# Nanobody design against an archaeal DUF5678 domain-containing protein

Target sequence: MSMAKLLKEKKAYGRIRPELLEESKGKWVAICDGKVIVQGNEFDEVVKRAYEVAGGEVFYVTKVGEEQRVERRIYRNRSFNSPMDL

Starting nanobody (numbered sequentially, not by an antibody scheme): QVQLQESGGGLVQPGGSLRLSCAASGRISSPYAMSWFRQAPGKEREFVAVARRNGGRTFYADSVQGRFTVSRDDAKNTVYLQMNSLKPEDTAVYYCAIELQPRVYGEYDYWGQGTQVTVSS

Backbone model:
Amino acid sequence: MSMAKLLKEKKAYGRIRPELLEESKGKWVAICDGKVIVQGNEFDEVVKRAYEVAGGEVFYVTKVGEEQRVERRIYRNRSFNSPMDL
Amino acid sequence: QVQLQESGGGLVQPGGSLRLSCAASGRISSPYAMSWFRQAPGKEREFVAVARRNGGRTFYADSVQGRFTVSRDDAKNTVYLQMNSLKPEDTAVYYCAIELQPRVYGEYDYWGQGTQVTVSS
Repeated sequence: MSMAKLLKEKKAYGRIRPELLEESKGKWVAICDGKVIVQGNEFDEVVKRAYEVAGGEVFYVTKVGEEQRVERRIYRNRSFNSPMDL
Repeated sequence: QVQLQESGGGLVQPGGSLRLSCAASGRISSPYAMSWFRQAPGKEREFVAVARRNGGRTFYADSVQGRFTVSRDDAKNTVYLQMNSLKPEDTAVYYCAIELQPRVYGEYDYWGQGTQVTVSS
């Protein structure tokens, strides 16, 4: 159930991405209910705010223009405490 | 199937403390993230705190930062919420939720039934 909703948000991001690349390249964004609910320069701030705004609804987080790098980091072991740790 | 069981709720005076627990049972490997939410009567559900596995990042809502501490025991698949300096506005039903895999944030696979916390003199 939540996997299907996550894919919906990823598809919504795909539709918004061309506009985001022009205005927000390099920023972190959170997508919920088909909309950008948070964006900003710092991962921790965006994620924290996304948790607050979404209130338990599914949201998708990525970095505009660096999406594949984010996905590769998601699959890595999280034993490192990196500022960009996901 | 996975089941979540919250415990530790109750009635406490302002300034007091409570410790909530939520144990995940069933066939489950260490969840990626375990979270706490709360809902007061007539209000929308709000995020409280999240702990990621293996000593990973924690996040707190601004309203509880500095007063609440989330932690987990990964061997027991259990998340805790230490609530100090409790205020009447902390009165709510507290729910735990888990995210099984590290995909993206906000993907909640299971939710608990909740435990009541009441802060009143």

All structures and binding effects described here were computed rather than measured, so however plausible, they remain predictions.

## Asn54 to Ser, Glu99 to Gly and Gln101 to Leu

In the starting nanobody, the first template, Glu99 in CDR3 hydrogen-bonded to target Tyr51, while Asn54 in CDR2 and Gln101 in CDR3 had no stable contacts. Predicted affinity increased with these edits, and the variant became the template.

Ser54 and Gly99 made no lasting contacts, and Leu101 only brushed target Ser2. Nearby, binder Val104 now packed against target Ser2 and binder Glu107 formed a salt bridge with target Lys5, while framework Arg45 lost its hydrogen bond to the target Gly55 backbone. CDR3 may have settled more comfortably, but no single edit could be credited.

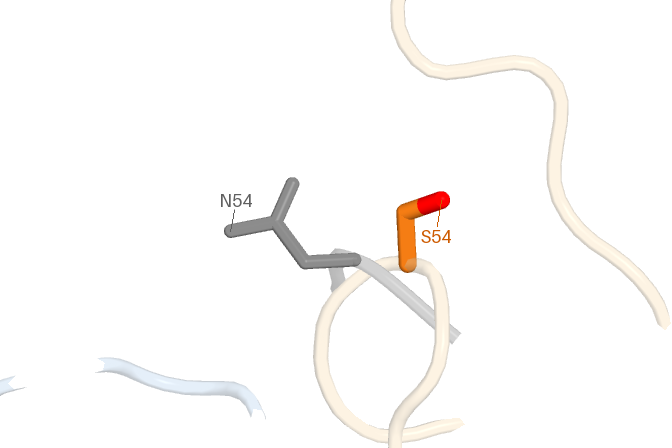
Asn54 to Ser, with the old binder overlaid on the new pose and no target residue near enough to draw; close-ups show old side chains in gray, new ones in orange and target residues in blue. Throughout, dashed lines are the polar contacts of just the one model drawn; the text counts only contacts that most of the models share.

## Gly106 to Pro

Gly106 in CDR3 made a backbone-to-backbone hydrogen bond with target Glu57. The proline variant was a much poorer predicted binder and was discarded.

No reliable bound structure emerged. Proline lacks an amide hydrogen and restricts the backbone, so it probably could not pair with the target loop as glycine did.

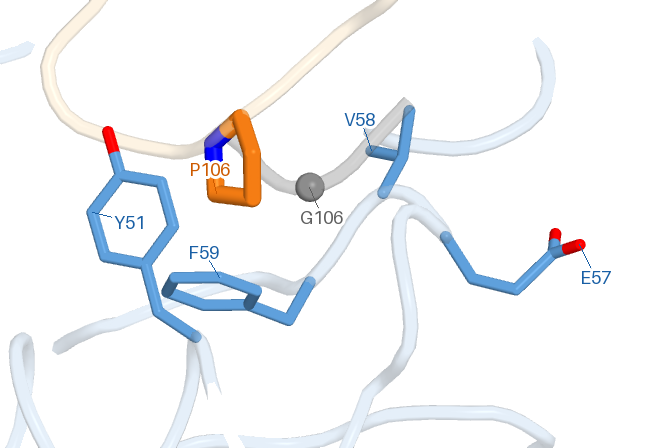
Gly106 to Pro, with target Tyr51, Glu57, Val58 and Phe59.

## Arg53 to Tyr and Tyr105 to Asn

Arg53 in CDR2 rested against target Phe80. Tyr105 in CDR3 packed against target Val47, Tyr51 and Phe59, paired its backbone with that of target Phe59, and hydrogen-bonded to the target Asp85 backbone. Together the edits were predicted to be highly damaging, and the template stayed.

The variant could not be placed on the target with confidence. A small, polar asparagine would likely leave tyrosine's hydrophobic site underfilled, though the edit at 53 may also have contributed.

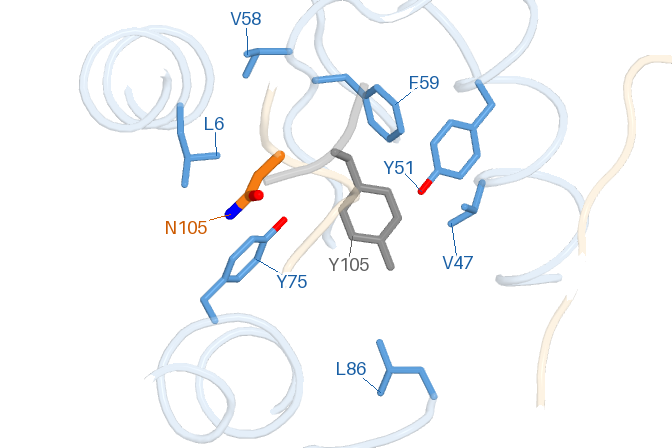
Tyr105 to Asn, with target Leu6, Val47, Tyr51, Val58, Phe59, Tyr75 and Leu86.

## Tyr32 to Leu

Tyr32 in CDR1 lightly touched Asp85 and Leu86 at the target's C-terminus. Leucine was expected to reduce affinity and was not kept.

The binding mode became uncertain. Such faint contacts hardly explained the loss; the ring may have helped support the nanobody's own loops.

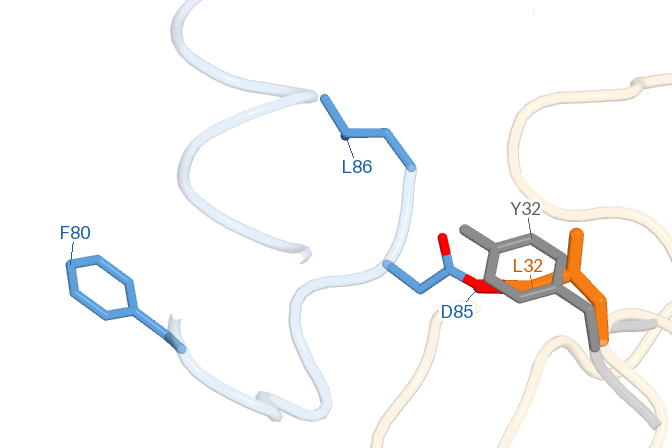
Tyr32 to Leu, with target Phe80, Asp85 and Leu86.

## Arg53 to Trp and Phe59 to Ala

Binder Arg53 lay against target Phe80, and binder Phe59, also in CDR2, covered a target helix at Asp44, Val47, Lys48 and Tyr51. Predicted affinity was far lower for this variant, which was dropped.

Modelling gave no dependable complex. Alanine would remove most of the packing on the helix, and tryptophan might fit poorly at 53, but the effects could not be separated.

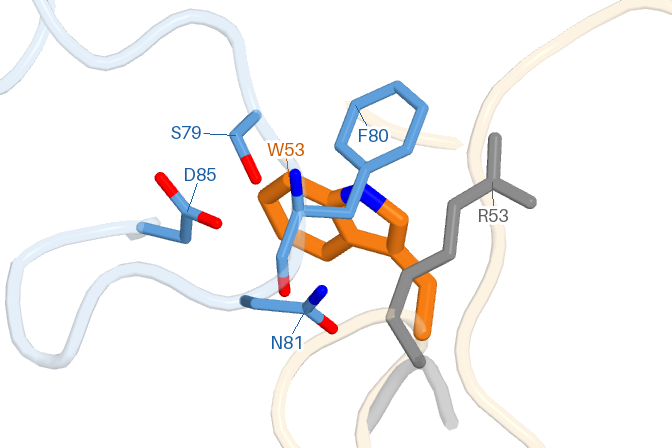
Arg53 to Trp, overlaid on the template's pose, with target Ser79, Phe80, Asn81 and Asp85.

## Arg103 to Gly and Tyr105 to Lys

Arg103 in CDR3 grazed target Leu6, Ile74, Tyr75 and Arg78. Binder Tyr105 packed against target Val47, Tyr51 and Phe59, with hydrogen bonds to the target backbone. The pair was expected to reduce affinity sharply, leaving the template unchanged.

No trustworthy pose was found. Lysine would bring a charge into a largely hydrophobic site, and glycine could loosen the loop; either might have been responsible.

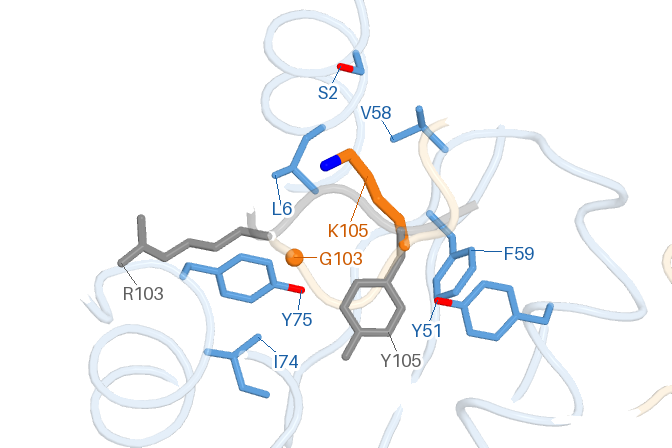
Arg103 to Gly and Tyr105 to Lys, with target Ser2, Leu6, Tyr51, Val58, Phe59, Ile74 and Tyr75.

## Phe59 to Leu and Val104 to Pro

Binder Phe59 sat on the target helix from Asp44 to Tyr51, and Val104 in CDR3 contacted target Ser2. Predicted affinity decreased steeply, so neither edit was retained.

The variant's position on the target was unresolved. Leucine is hydrophobic but lacks a broad, flat face, and proline could distort the backbone just before binder Tyr105. Both were plausible causes.

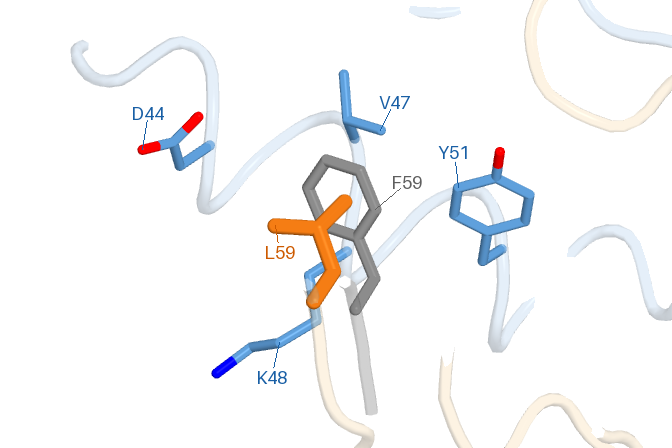
Binder Phe59 to Leu, with target Asp44, Val47, Lys48 and Tyr51.

## Arg52 to Leu and Gly106 to Lys

Arg52 in CDR2 hydrogen-bonded to target Tyr51, and binder Gly106 paired with the target Glu57 backbone. This combination was predicted to be very damaging and was set aside.

It yielded no convincing complex. Leucine cannot make arginine's side-chain hydrogen bonds, and position 106 may have little room for any side chain, which would also fit the proline result.

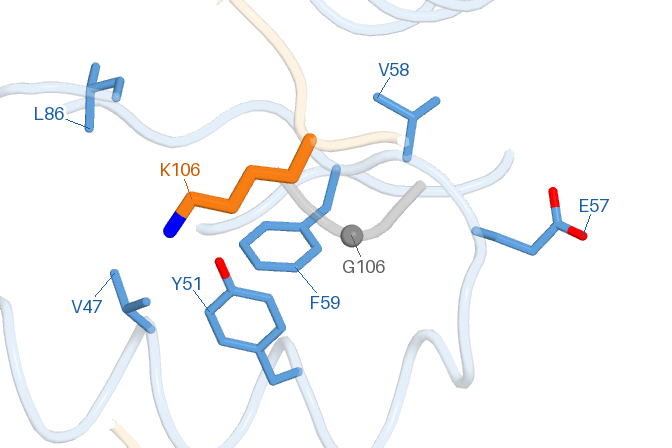
Gly106 to Lys, overlaid on the template's pose, with target Val47, Tyr51, Glu57, Val58, Phe59 and Leu86.

## Gly56 to Asn

The nanobody's Gly56, in CDR2, had no persistent contact with the target. Asparagine made it a far poorer predicted binder, and glycine was kept.

No pose could be assigned with confidence, and contacts offered no explanation. Glycine may have allowed a turn that positioned binder Arg57 and Phe59 against the target.

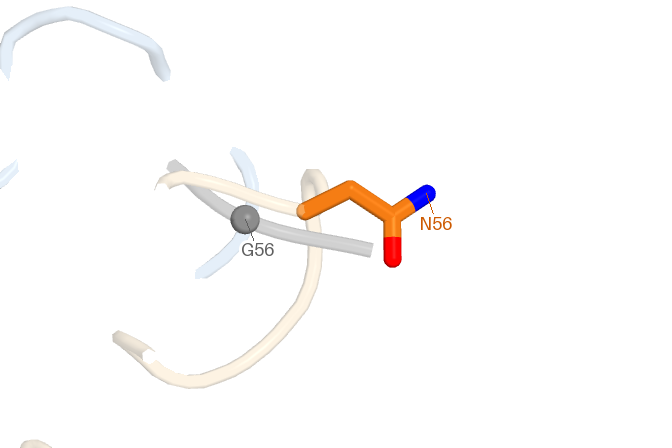
Binder Gly56 to Asn, overlaid on the template's pose, with no target residue near enough to draw.

## Ala33 to Asp

Ala33 in CDR1 made no consistent contact with the target. Aspartate was predicted to be advantageous, and this variant became the template.

Asp33 just reached target Tyr51. Binder Pro31 gained packing against target Phe80, while binder Arg52 lost its hydrogen bond to target Tyr51. With so little direct contact, the benefit may have come from a local rearrangement of CDR1 and CDR2.

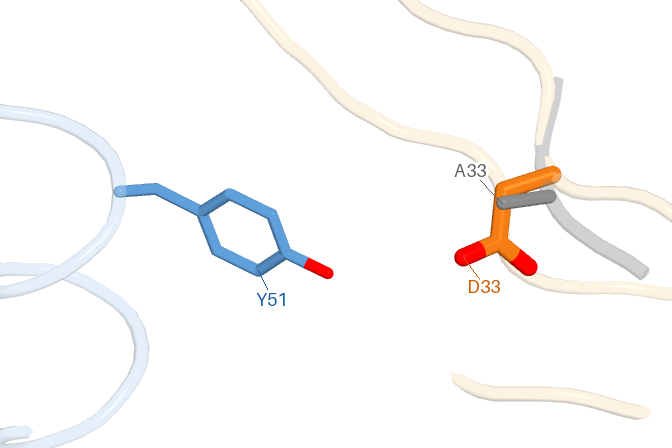
Ala33 to Asp, with target Tyr51.

## Leu101 to Val and Tyr108 to Trp

In CDR3, Leu101 skimmed target Ser2 and Met3, and Tyr108 lay against target Gly56. Predicted affinity was higher with both edits, and they were carried into the template.

Val101 and Trp108 kept those same partners. Binder Gly106 switched its backbone pairing from target Glu57 to Val58, binder Phe37 lost contact with target Gly55, and binder Glu107 lost a hydrogen bond to target Ser2. A larger ring may suit the backbone exposed at a target glycine, but the valine could equally have helped reseat the loop.

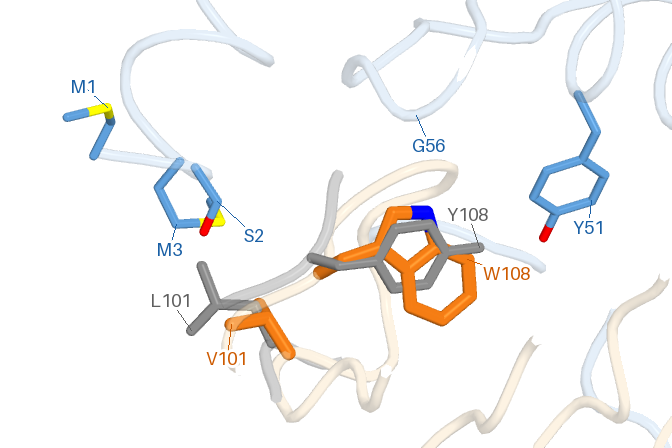
Leu101 to Val and Tyr108 to Trp, with target Met1, Ser2, Met3, Tyr51 and Gly56.

## Val50 to Met, Ser54 to Gln and Val104 to Asp

In CDR2, Val50 packed against target Tyr51 and Ser54 was in marginal contact with target Asn81. Binder Val104 leaned on target Val58. Predicted affinity decreased greatly, and the variant was abandoned.

The nanobody shifted on the target. Met50 and Gln54 had no stable partners, and Asp104 only grazed target Leu6, Tyr51 and Arg78. Binder Phe47, Arg52 and Arg57 lost contacts with target Tyr51, Leu86 and Phe43, respectively. New contacts, including a salt bridge from binder Arg45 to target Glu57, evidently did not compensate. Losing the compact hydrophobic valines was a plausible cause, though no edit was isolated.

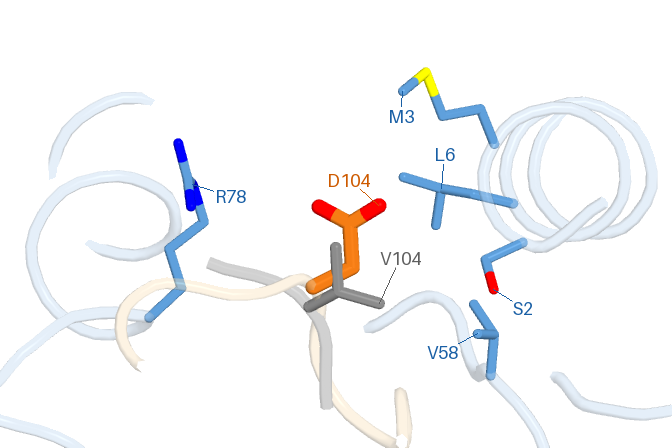
Val104 to Asp, with target Ser2, Met3, Leu6, Val58 and Arg78.

## Phe59 to Ser

Binder Phe59 still spanned target Asp44, Val47, Lys48 and Tyr51. Serine was predicted to be severely damaging and was rejected.

As in the alanine and leucine variants, no credible complex formed. This lone edit tied the loss to position 59, suggesting that the helix needed a large nonpolar surface against it.

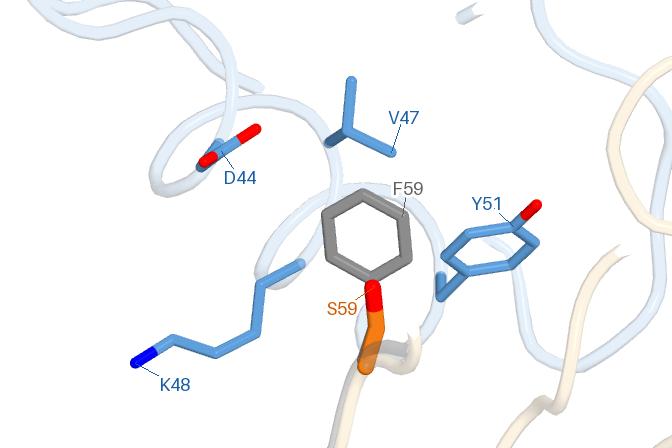
Binder Phe59 to Ser, overlaid on the template's pose, with target Asp44, Val47, Lys48 and Tyr51.

## Tyr105 to Met, Glu107 to Asp and Trp108 to Tyr

Binder Tyr105 now packed against target Val47, Phe59 and Val61 and hydrogen-bonded to the backbones of target Phe59 and Leu86. Binder Glu107 contacted target Ser2 and Val58, and binder Trp108 covered target Gly56. The variant was a much poorer predicted binder and did not replace the template.

Met105 kept the backbone pairing and packed against target Tyr51, Phe59, Val61 and Tyr75, but lost target Val47 and the Leu86 bond. Asp107 hydrogen-bonded to target Ser2 and still touched Val58, and Tyr108 stayed on target Gly56. Binder Phe37 regained target Gly55, while binder Arg52 and Gly106 lost their bonds to target Leu86 and Val58. Hydrophobicity alone may not suffice at 105, although the other edits confounded that reading.

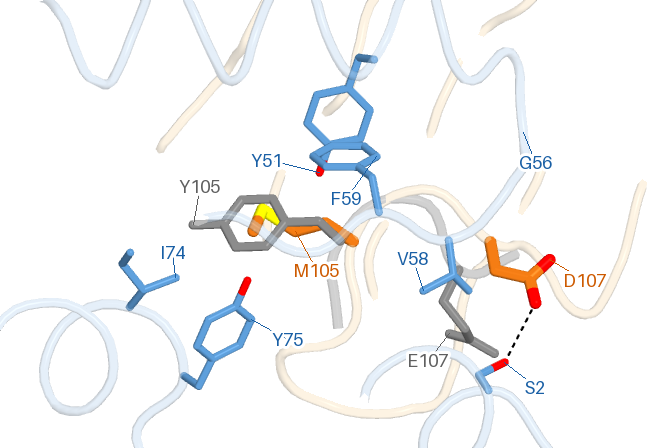
Tyr105 to Met and Glu107 to Asp, with target Ser2, Tyr51, Gly56, Val58, Phe59, Ile74 and Tyr75.

## Tyr105 to Arg

The template's Tyr105 combined packing on target Val47, Phe59 and Val61 with hydrogen bonds to the target backbone. Predicted affinity was much lower with arginine, so tyrosine stayed.

Arg105 preserved the bonds to target Phe59 and Leu86 and still packed against the former, but no longer against the valines. Binder Gly106 also lost its pairing with target Val58. Hydrogen bonding was apparently insufficient without the ring, whose shape none of the replacements at 105 could reproduce.

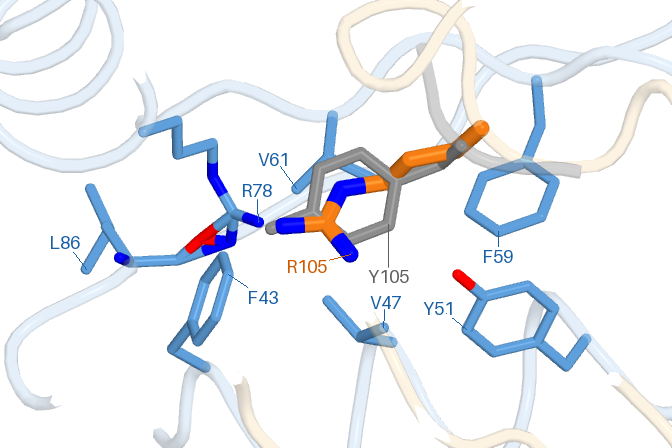
Tyr105 to Arg, with target Phe43, Val47, Tyr51, Phe59, Val61, Arg78 and Leu86.

## Arg53 to Tyr

Binder Arg53 by now made only glancing contact with target Asp85 and Leu86. Tyrosine alone was expected to reduce affinity substantially and was not adopted.

The bound arrangement could not be modelled reliably, and the light contacts did not account for this. A flexible, positive side chain may suit the acidic end of the target better than a ring, consistent with the earlier tyrosine and tryptophan variants.

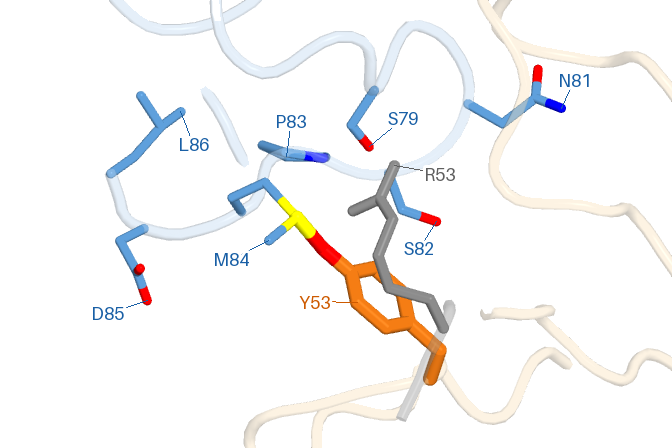
Arg53 to Tyr, with target Ser79, Asn81, Ser82, Pro83, Met84, Asp85 and Leu86.

## The resulting design and what the target favors

The best design was the template carrying Ala33 to Asp, Asn54 to Ser, Glu99 to Gly, Gln101 to Val and Tyr108 to Trp. Its predicted affinity was far higher than that of the starting nanobody, with moderate confidence in the modelled interface.

Final sequence: QVQLQESGGGLVQPGGSLRLSCAASGRISSPYDMSWFRQAPGKEREFVAVARRSGGRTFYADSVQGRFTVSRDDAKNTVYLQMNSLKPEDTAVYYCAIGLVPRVYGEWDYWGQGTQVTVSS

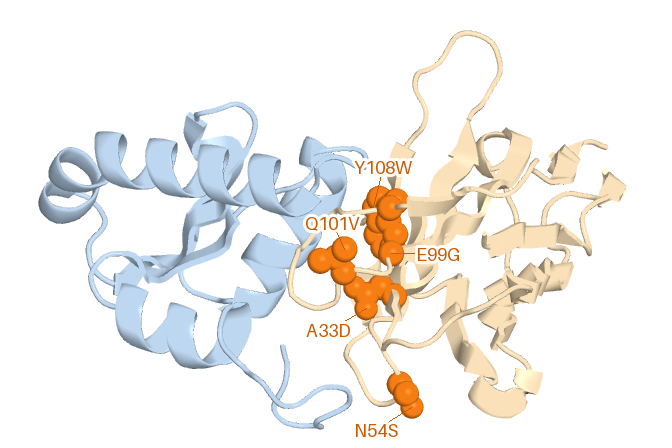
The final complex, with the target in pale blue, the binder in pale orange and side chains that differ from the start as orange spheres.

The predictions favored aromatic rings at binder positions 59 and 105: phenylalanine on the target's Asp44 to Tyr51 helix, and tyrosine against target Val47, Phe59 and Val61, hydrogen-bonded to Leu86. The backbones of binder Tyr105 and Gly106 paired with target Phe59 and Val58, flanked by binder Val104 on target Val58 and binder Trp108 on target Gly56. Binder Phe47 and Val50 provided hydrophobic cover for target Tyr51. Binder Arg57 and Asp62 formed salt bridges with target Asp44 and Lys48, although these were never tested by editing.

Predicted gains came from editing positions with limited target contact, such as aspartate at 33, while leaving this core intact. The predictions disfavored nonaromatic residues at binder positions 59 and 105, replacing the glycines at 56 and 106, rings at 53, and leucine at 32. Light contact alone did not make a position safe to edit.